# How mutations reshape a nanobody's interface with an ABM domain protein

The starting design is a nanobody whose CDR loops lie across a helical patch and a neighbouring strand of an ABM domain-containing protein from Erythrobacteraceae.

Target sequence: MLIVLAEANLGEGALDAGRDAFPAMVEASRAEEGCLGYSYAVDILDASKFVIVEKWVDDAALAFHFQTPHMAKFQQALQGLDIEITELAKYQADDGSPLM

Starting nanobody: DVQLVESGGGLVQPGGSLRLSCAASGFKAKPLLVGWFRQAPGKEREFIGAIDRVDGDTFYAVSEWGRFTISRDNSKNTLYLQMNSLRPEDTAVYYCAAVLIGYIENAENANYWGQGTLVTVSS

Here is the predicted structure of the unmutated complex.
């Protein structure tokens, strides 16, 4: 399983400007066969901080994600948004275990 | 408007060095990756290397053998390509490219392109 963790800075008004693009991208990504999880969130203590969590079955699923029509449409929408990715990393993970 | 403007191309002798610049302006969304491609006469655009804006890490095409170095100056919003030990086969148009999010190694993924600067390596 792959986990992708990212953070981005939202400029003033960027969350509202992306009100159609962000949900559309999340919904389409969650529908991908290889997607195990896909979420956008805003930090509860910092409204300019966008937090992104993704889970994929494998590297092939993540590569397919970048070739989808909804990714291309999202990249086009990003051109008009004041947004800057500040952290982005991919992690190999097992299925996890109970916290305790 | 988004602009990528390359400069520093020209005629250089084999074994010589050249430094290319790419001045970037007009981005609203900051690109994740900025990098260099080249296109020799009659060939497809070839990835040279890129810099990741998040970590500042550089990476290069597998065929690159350490003669080229990518760097940037954030205060000038400028990307550089230092080319050393130049050979006639390095003759090409050199392009700056930017990707908002995704992979840069494939030219089809670049969201923005400069107009290019010509490098000619000849005696």
């Amino acid at each position: 399983m792959l986990i992708v963790l990212a953070e981005a800075n939202l400029g003033e008004g960027a969350l509202d400007a992306g009100r159609d693009a962000f949900p559309a991208m999340v919904e389409a990504s969650r529908a991908e066969e290889g997607c195990l999880g896909y979420s956008y969130a805003v930090d509860i203590l910092d409204a300019s901080k966008f937090v992104i969590v993704e889970k994929w079955v494998d590297d092939a699923a993540l590569a397919f994600h970048f070739q989808t029509p909804h990714m291309a449409k999202f990249q086009q929408a990003l051109q008009g948004l004041d947004i800057e990715i500040t952290e982005l990393a991919k992690y190999q993970a097992d299925d996890g275990s109970p916290l305790m | 408007d988004v602009q990528l403007v390359e400069s520093g191309g020209g005629l250089v002798q084999p074994g010589g060095s050249l430094r290319l610049s790419c001045a970037a302006s007009g981005f609203k969304a900051k690109p994740l990756l900025v990098g260099w491609f080249r296109q020799a006469p009659g060939k497809e655009r070839e990835f040279i290397g890129a810099i990741d804006r998040v970590d500042g890490d550089t990476f290069y095409a597998v065929s690159e053998w350490g003669r080229f170095t990518i760097s940037r100056d954030n205060s000038k919003n400028t990307l550089y390509l230092q080319m050393n030990s130049l050979r006639p086969e390095d003759t090409a148009v050199y392009y700056c490219a930017a990707v908002l999010i995704g992979y840069i190694e494939n030219a089809e993924n670049a969201n923005y392109w400069g107009q290019g600067t010509l490098v000619t390596v000849s005696s």

Every structure and binding outcome here is a computer prediction, not a measurement. Numbering runs sequentially along each chain rather than following an antibody scheme, and residues belong to the nanobody unless marked as the target's.

In CDR1, Lys28 rests against target Gly80, Leu81 and Asp82, while Ala29 and Lys30 form backbone hydrogen bonds with target Leu81 and Ile83, respectively. Leu32 touches target Leu88. In CDR2, Arg53 makes a salt bridge with target Glu84, and Val54 lies along the same strand. CDR3 covers the helical patch: Leu100 and Ile101 sit around target Gln75, Leu78 and Gln79, Tyr103 meets target Phe66, and Tyr112 leans on target Gln79.

Each variant is built on the best design so far, the incumbent, and compared with it.

## CDR3 and the helical patch

The first variant changes Val99 to Ser and Gly102 to Tyr. Predicted affinity is higher. Val99 has no stable contact with the target, whereas the serine hydrogen bonds to target Gln75. Gly102 only grazes the surface, while the tyrosine reaches target Phe66 and Leu88, hydrophobic partners that suit an aromatic ring.

Asn109 and Asn111 also gain hydrogen bonds to target Gln75, although Ile101 loses its backbone bond to that residue and Val54 loses touch with target Thr86. Either mutation could be responsible for the gain, and both are carried forward.

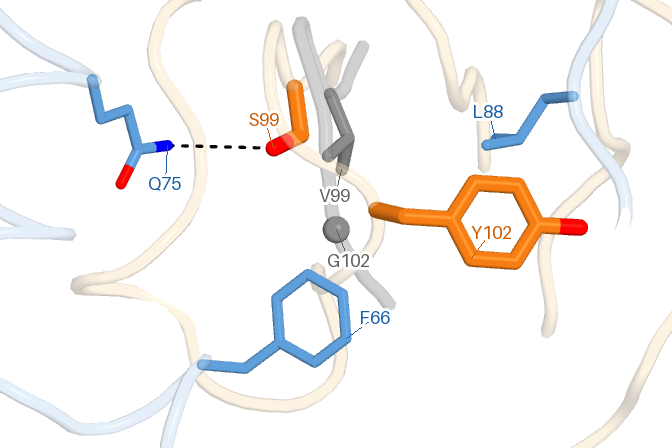
Val99 to Ser and Gly102 to Tyr near target Phe66, Gln75 and Leu88, with old side chains gray, new ones orange and target residues blue. Throughout, dashed lines are the polar contacts of just the one model drawn; only those that persist from model to model count as bonds in the text.

## Along the strand and the adjoining helix

Next, Leu32 to Tyr is paired with Leu100 to Asn, and predicted affinity is far lower. In the incumbent, Leu32 sits against target Ile85, and Leu100 against target Leu78 and Gln79. The variant cannot be placed reliably, so its contacts are unknown. Tyrosine may crowd the strand, or asparagine may be too polar to cover a leucine.

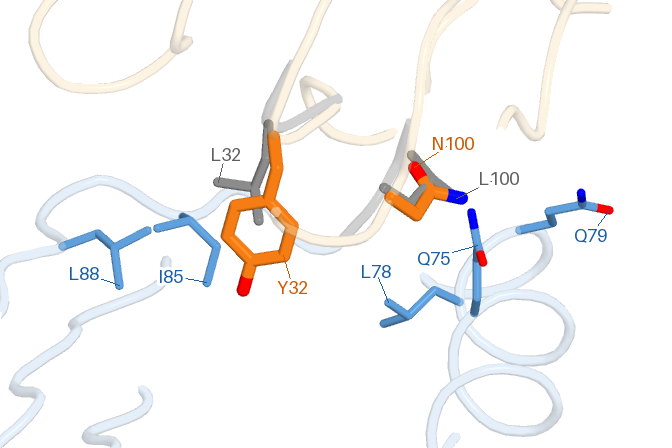
Leu32 to Tyr and Leu100 to Asn, overlaid on the incumbent's pose near target Leu78, Gln79 and Ile85.

Changing Val54 to Thr and Asp55 to Trp gives much lower predicted affinity. Val54 normally contacts target Ile85 and Glu87, and Asp55 just brushes target Leu88. Threonine puts a hydroxyl where a methyl group was, and tryptophan adds considerable bulk. With no trustworthy model of the new complex, neither can be singled out.

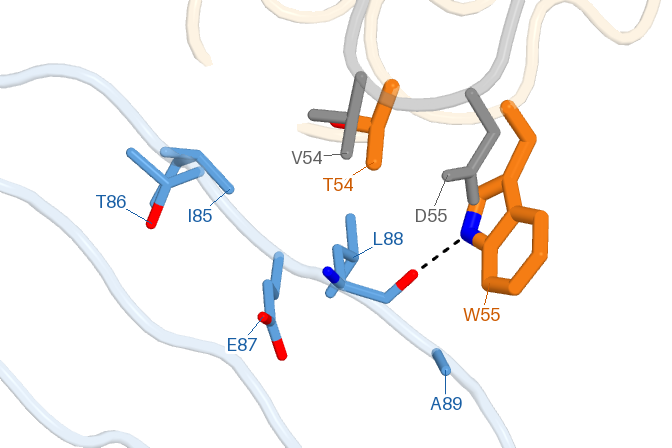
Val54 to Thr and Asp55 to Trp beside target residues Ile85 through Ala89.

With Lys30 to Gly and Leu100 to Tyr, predicted affinity is again far lower. Lys30 lies against target Glu84 as well as bonding to the backbone of target Ile83. Glycine could keep that bond, but its flexibility may loosen the loop, and a tyrosine may not fit where Leu100 meets the helix. Both ideas are inferences, since the variant's position is uncertain.

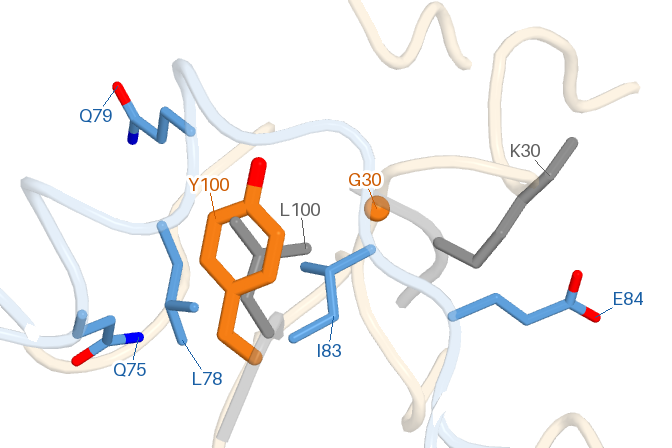
Lys30 to Gly and Leu100 to Tyr, superimposed on the incumbent's pose near target Leu78, Gln79, Ile83 and Glu84.

## Around target Phe66

A single mutation, Tyr103 to Asp, leaves predicted affinity far lower. It replaces a ring resting on target Phe66 with a short, charged side chain, and no dependable binding arrangement emerges. This incumbent may rely on the aromatic contact, or may tolerate the added charge poorly.

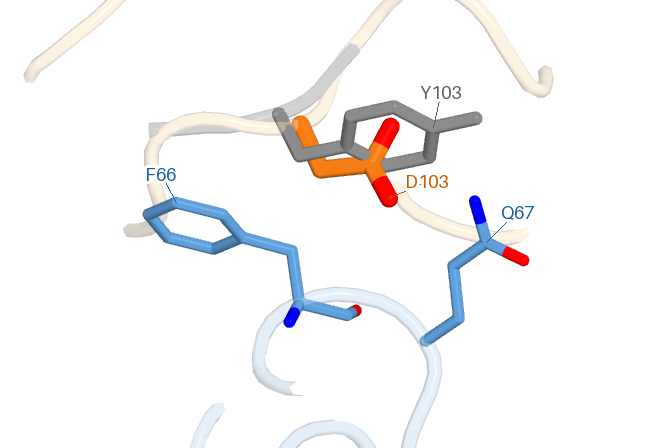
Tyr103 to Asp, laid onto the incumbent's pose beside target Phe66 and Gln67.

Another variant combines Ile101 to Phe, Tyr103 to Leu and Tyr112 to Asn. Its predicted affinity is much lower. The original residues span the helical patch, with Ile101 on target Met71 and Gln75, Tyr103 on target Phe66 and Tyr112 on target Gln79. Reshaping them all may spoil the fit, but the model is too uncertain to show where.

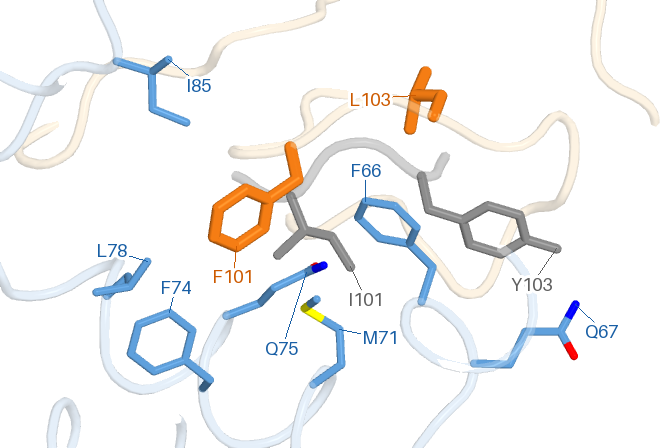
Ile101 to Phe and Tyr103 to Leu among target Phe66, Met71, Phe74 and Gln75.

## CDR2, set back from the target

When Asp52 is mutated to Gly, predicted affinity is far higher, and this variant becomes the incumbent. The contacts do not explain it. Neither residue engages the target steadily, and the only change elsewhere is that Arg53 no longer lies closely against target Glu84, though their salt bridge remains. Glycine might allow a more comfortable loop shape, or removing a negative charge might help near a strand bearing target Glu84 and Glu87.

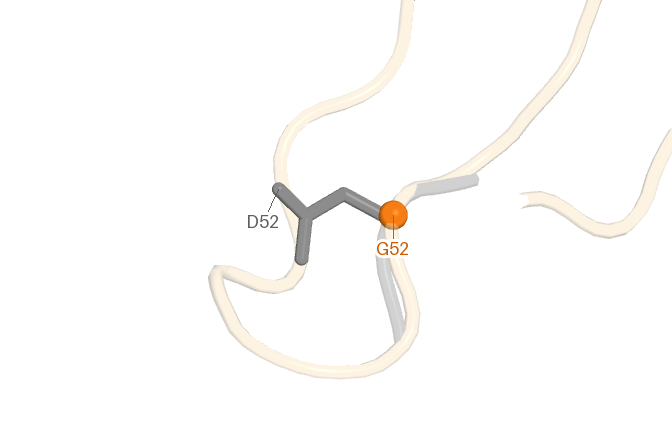
Asp52 to Gly, with no target residue near enough to be drawn.

## Target Phe66 and the backbone pairing with CDR1

Tyr103 to Asp is now tried with Gly52 in place. Predicted affinity is lower, though the penalty is smaller than before. This time the aspartate is modelled against target Phe66, where the tyrosine was. A carboxylate is probably a poorer partner for that ring, and the cost evidently depends on the rest of the nanobody.

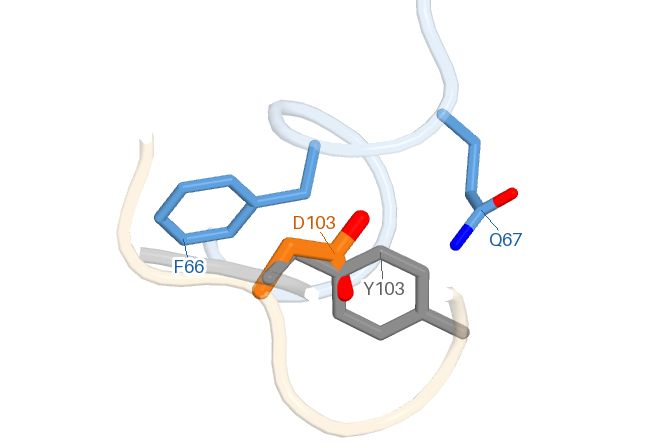
Tyr103 to Asp next to target Phe66 and Gln67.

In CDR1, Ala29 to Ser results in lower predicted affinity. Serine keeps the backbone bond to target Leu81 and adds a hydrogen bond to the backbone of target Ile83. Meanwhile Lys30 loses its own backbone bond to that residue and gains a salt bridge with target Glu84. The hydroxyl seems to compete with the existing backbone pairing, and the new polar contacts apparently do not repay the loss.

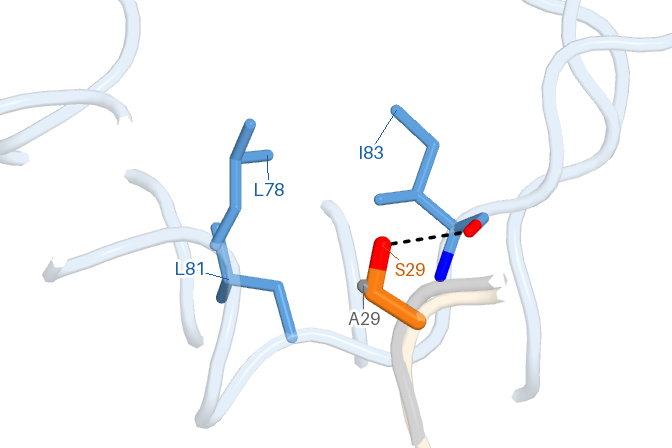
Ala29 to Ser with target Leu78, Leu81 and Ile83.

Asp57 to Arg, Tyr103 to Asp and Ile104 to Val arrive together. Predicted affinity is higher, so all three join the incumbent. Positions 57 and 104 have no steady target contact before or after, Asp103 still touches target Phe66, and Tyr102 loses its contact with that ring. None of this explains a gain.

Since Asp103 alone is unfavorable, Arg57, Val104 or both presumably compensate. Arg57 makes CDR2 more positive, which could suit the acidic strand, but its effect is not isolated.

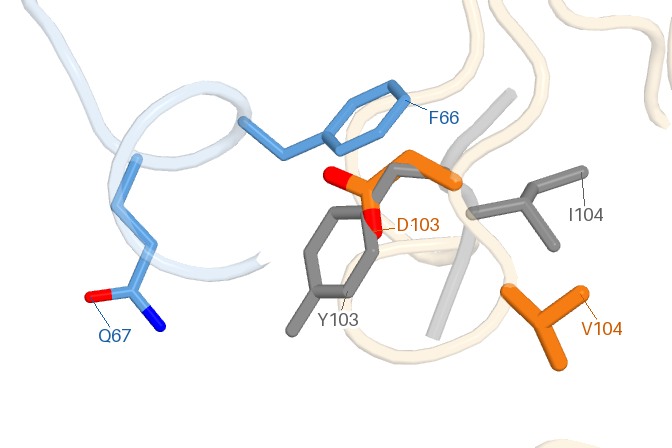
Tyr103 to Asp and Ile104 to Val near target Phe66 and Gln67.

## Between target Leu88 and Gln75

For Arg53 to Leu, Tyr102 to His and Asn106 to Met, predicted affinity comes out far lower. Leu53 gives up the salt bridge to target Glu84 and a hydrogen bond to the backbone of target Ile85. His102 still meets target Leu88, while Met106 lacks the faint contact that asparagine has with target Gln67. Asp103 also leaves target Phe66, and Asn111 loses its hydrogen bond to target Gln79. With both CDR2 and CDR3 affected, this variant alone cannot locate the cause.

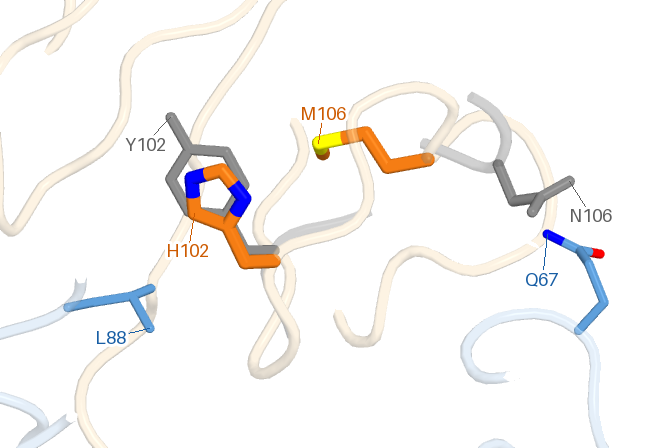
Tyr102 to His and Asn106 to Met with target Gln67 and Leu88.

Mutating Ile101 to Met and Tyr112 to Thr makes predicted affinity much lower. Methionine keeps the contacts with target Met71 and Gln75 and adds target Phe66, but the short threonine hardly reaches target Gln79. Leu32 and Arg53 gain packing along the strand. However, Ser99, Asn109 and Asn111 all lose hydrogen bonds to target Gln75, which suggests that extra packing is a poor trade for this polar network.

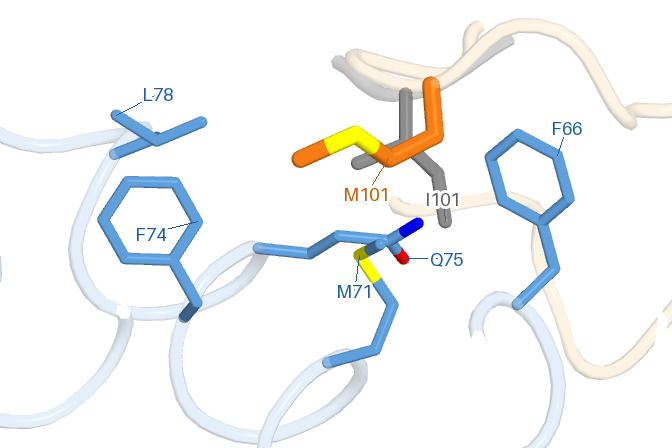
Ile101 to Met among target Phe66, Met71, Phe74, Gln75 and Leu78.

The variant carrying Tyr102 to Asp and Ala110 to Leu has far lower predicted affinity. In the incumbent, Tyr102 covers target Leu88 and Ala110 skims target Gln75. No convincing complex is predicted for the variant. A charge beside the target's leucine could be costly, as could a larger side chain next to the hydrogen bond network.

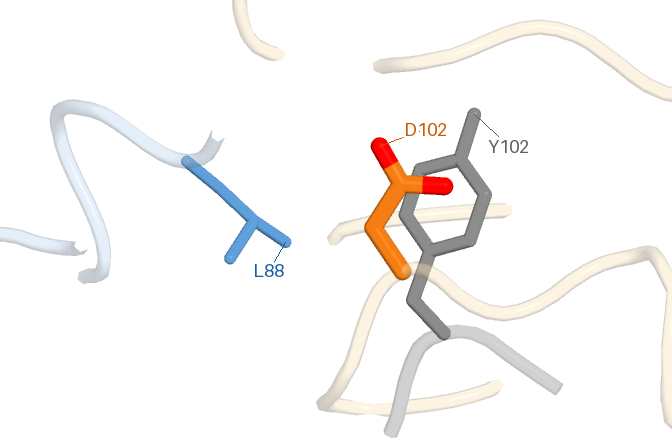
Tyr102 to Asp beside target Leu88.

Leu32 to Val and Asn111 to Ser each shorten a side chain. Together they give much lower predicted affinity. Valine preserves the contact with target Ile85. Asn111, however, nestles against target Gln75 and Gln79 and hydrogen bonds to both, whereas serine scarcely reaches either. Ser99 also loses its bond to target Gln75. The contacts point toward position 111, although a cost from valine cannot be excluded.

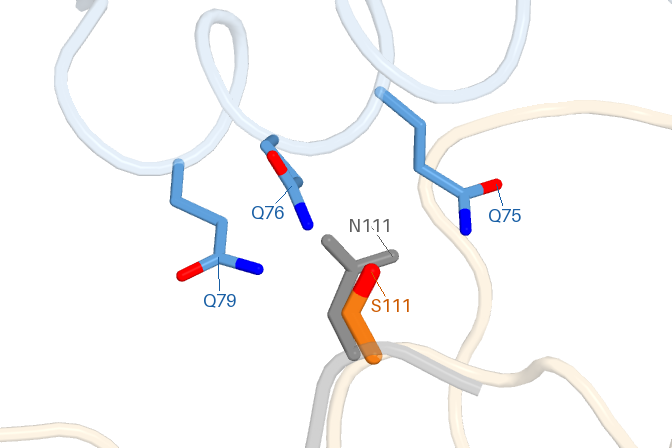
Asn111 to Ser facing target Gln75, Gln76 and Gln79.

## The strand from target Glu84 to Leu88

With Arg53 to Leu on its own, predicted affinity is essentially unchanged, and the incumbent keeps its arginine. The salt bridge to target Glu84 and the hydrogen bond to target Ile85 both disappear. Such contacts can be worth little overall, because polar groups must give up water to form them. The earlier loss involving Leu53 therefore more likely reflects His102, Met106 or the combination.

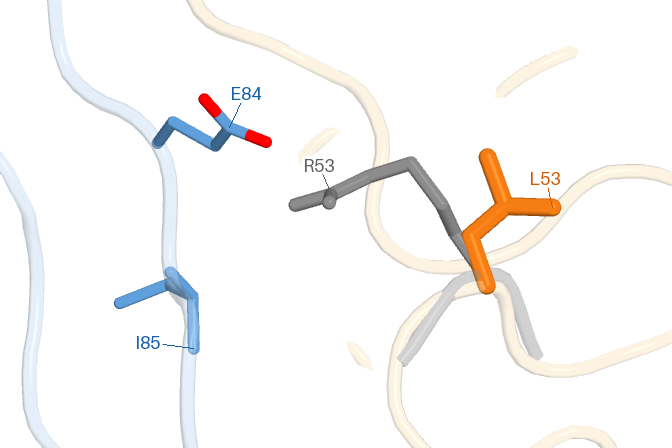
Arg53 to Leu beside target Glu84 and Ile85.

Reverting Tyr102 to Gly sends predicted affinity far lower. The ring's contact with target Leu88 is gone, and glycine only brushes target Phe66 and Gln75. Ser99 and Asn109 lose their hydrogen bonds to target Gln75, and Asp103 parts from target Phe66. New contacts from Leu32, Val54 and Ile101 to target Leu88, Thr86 and Phe74, respectively, do not compensate. This isolates the value of Tyr102, which seems both to cover the strand and to hold CDR3 in position.

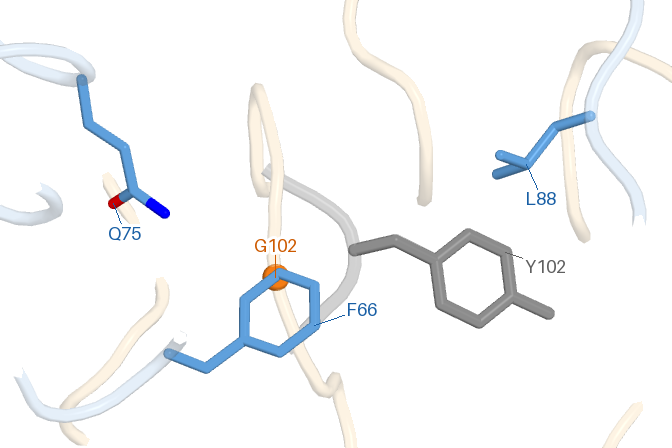
Tyr102 to Gly with target Phe66, Gln75 and Leu88.

Leu100 to Gly, Tyr102 to Phe and Asp103 to Ser yield a variant with much lower predicted affinity. The original residues contact target Leu78 and Gln79, target Leu88 and target Phe66, respectively, but the variant's placement is unresolved. Removing the leucine side chain is a plausible cause, since phenylalanine retains a ring at 102, though the three effects cannot be separated.

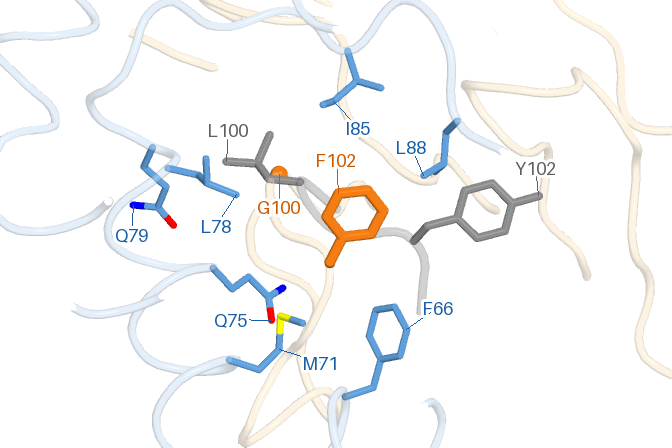
Leu100 to Gly and Tyr102 to Phe, overlaid on the incumbent's pose near target Phe66, Leu78, Gln79 and Leu88.

After Leu32 to Asp alone, predicted affinity is far lower. Leucine offers target Ile85 a hydrophobic partner, whereas aspartate would bring a charge against it. No reliable structure shows the new contacts, but the cost of stripping water from that charge is a reasonable explanation.

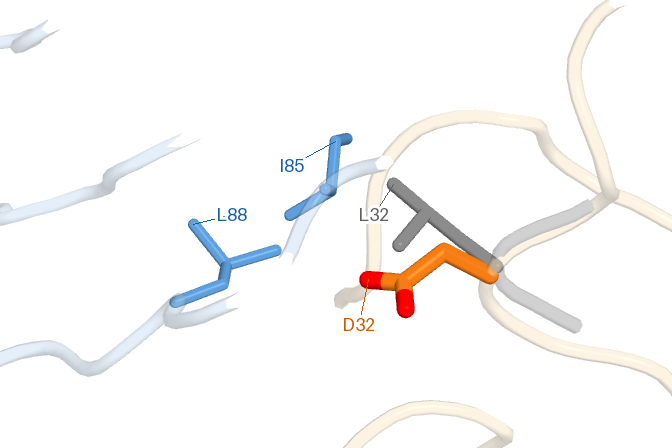
Leu32 to Asp near target Ile85 and Leu88.

## The whole interface

The best design carries Asp52 to Gly, Asp57 to Arg, Val99 to Ser, Gly102 to Tyr, Tyr103 to Asp and Ile104 to Val. Its predicted affinity is far higher than the starting design's, and its interface is modelled with confidence.

Final nanobody: DVQLVESGGGLVQPGGSLRLSCAASGFKAKPLLVGWFRQAPGKEREFIGAIGRVDGRTFYAVSEWGRFTISRDNSKNTLYLQMNSLRPEDTAVYYCAASLIYDVENAENANYWGQGTLVTVSS

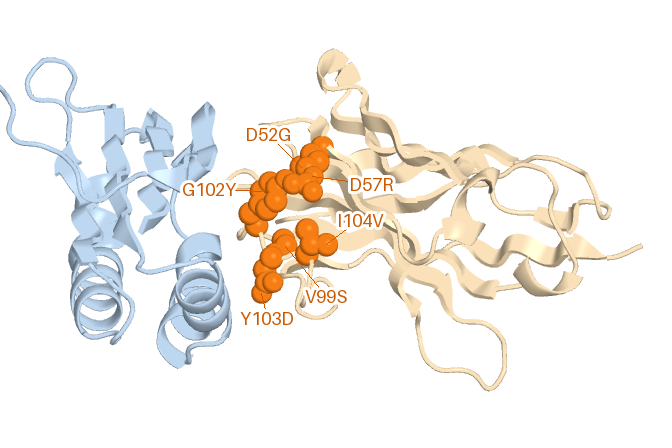
The final complex, with the target pale blue, the nanobody pale orange and the side chains that differ from the start as orange spheres.

Along the target's strand, the predictions favor hydrophobic cover: leucine at 32 against target Ile85 and tyrosine at 102 against target Leu88, each supported by a single mutation. They also favor intact CDR1 backbone pairing with target Leu81 and Ile83, with alanine preferred to serine at 29.

On the helical patch, the favored arrangement has Ser99, Asn109 and Asn111 hydrogen bonding to target Gln75, with Leu100, Ile101 and Tyr112 packed around them. That evidence is less direct, as it comes mostly from combined mutations. In CDR2, glycine is strongly preferred to aspartate at 52, while the Arg53 salt bridge appears dispensable. Position 103 prefers tyrosine to aspartate when changed alone, even though the best design carries aspartate.

For high predicted affinity, avoid a negative charge at 32, removal of the ring at 102, and mutations that gain contacts at the expense of the backbone pairing or the hydrogen bonds around target Gln75.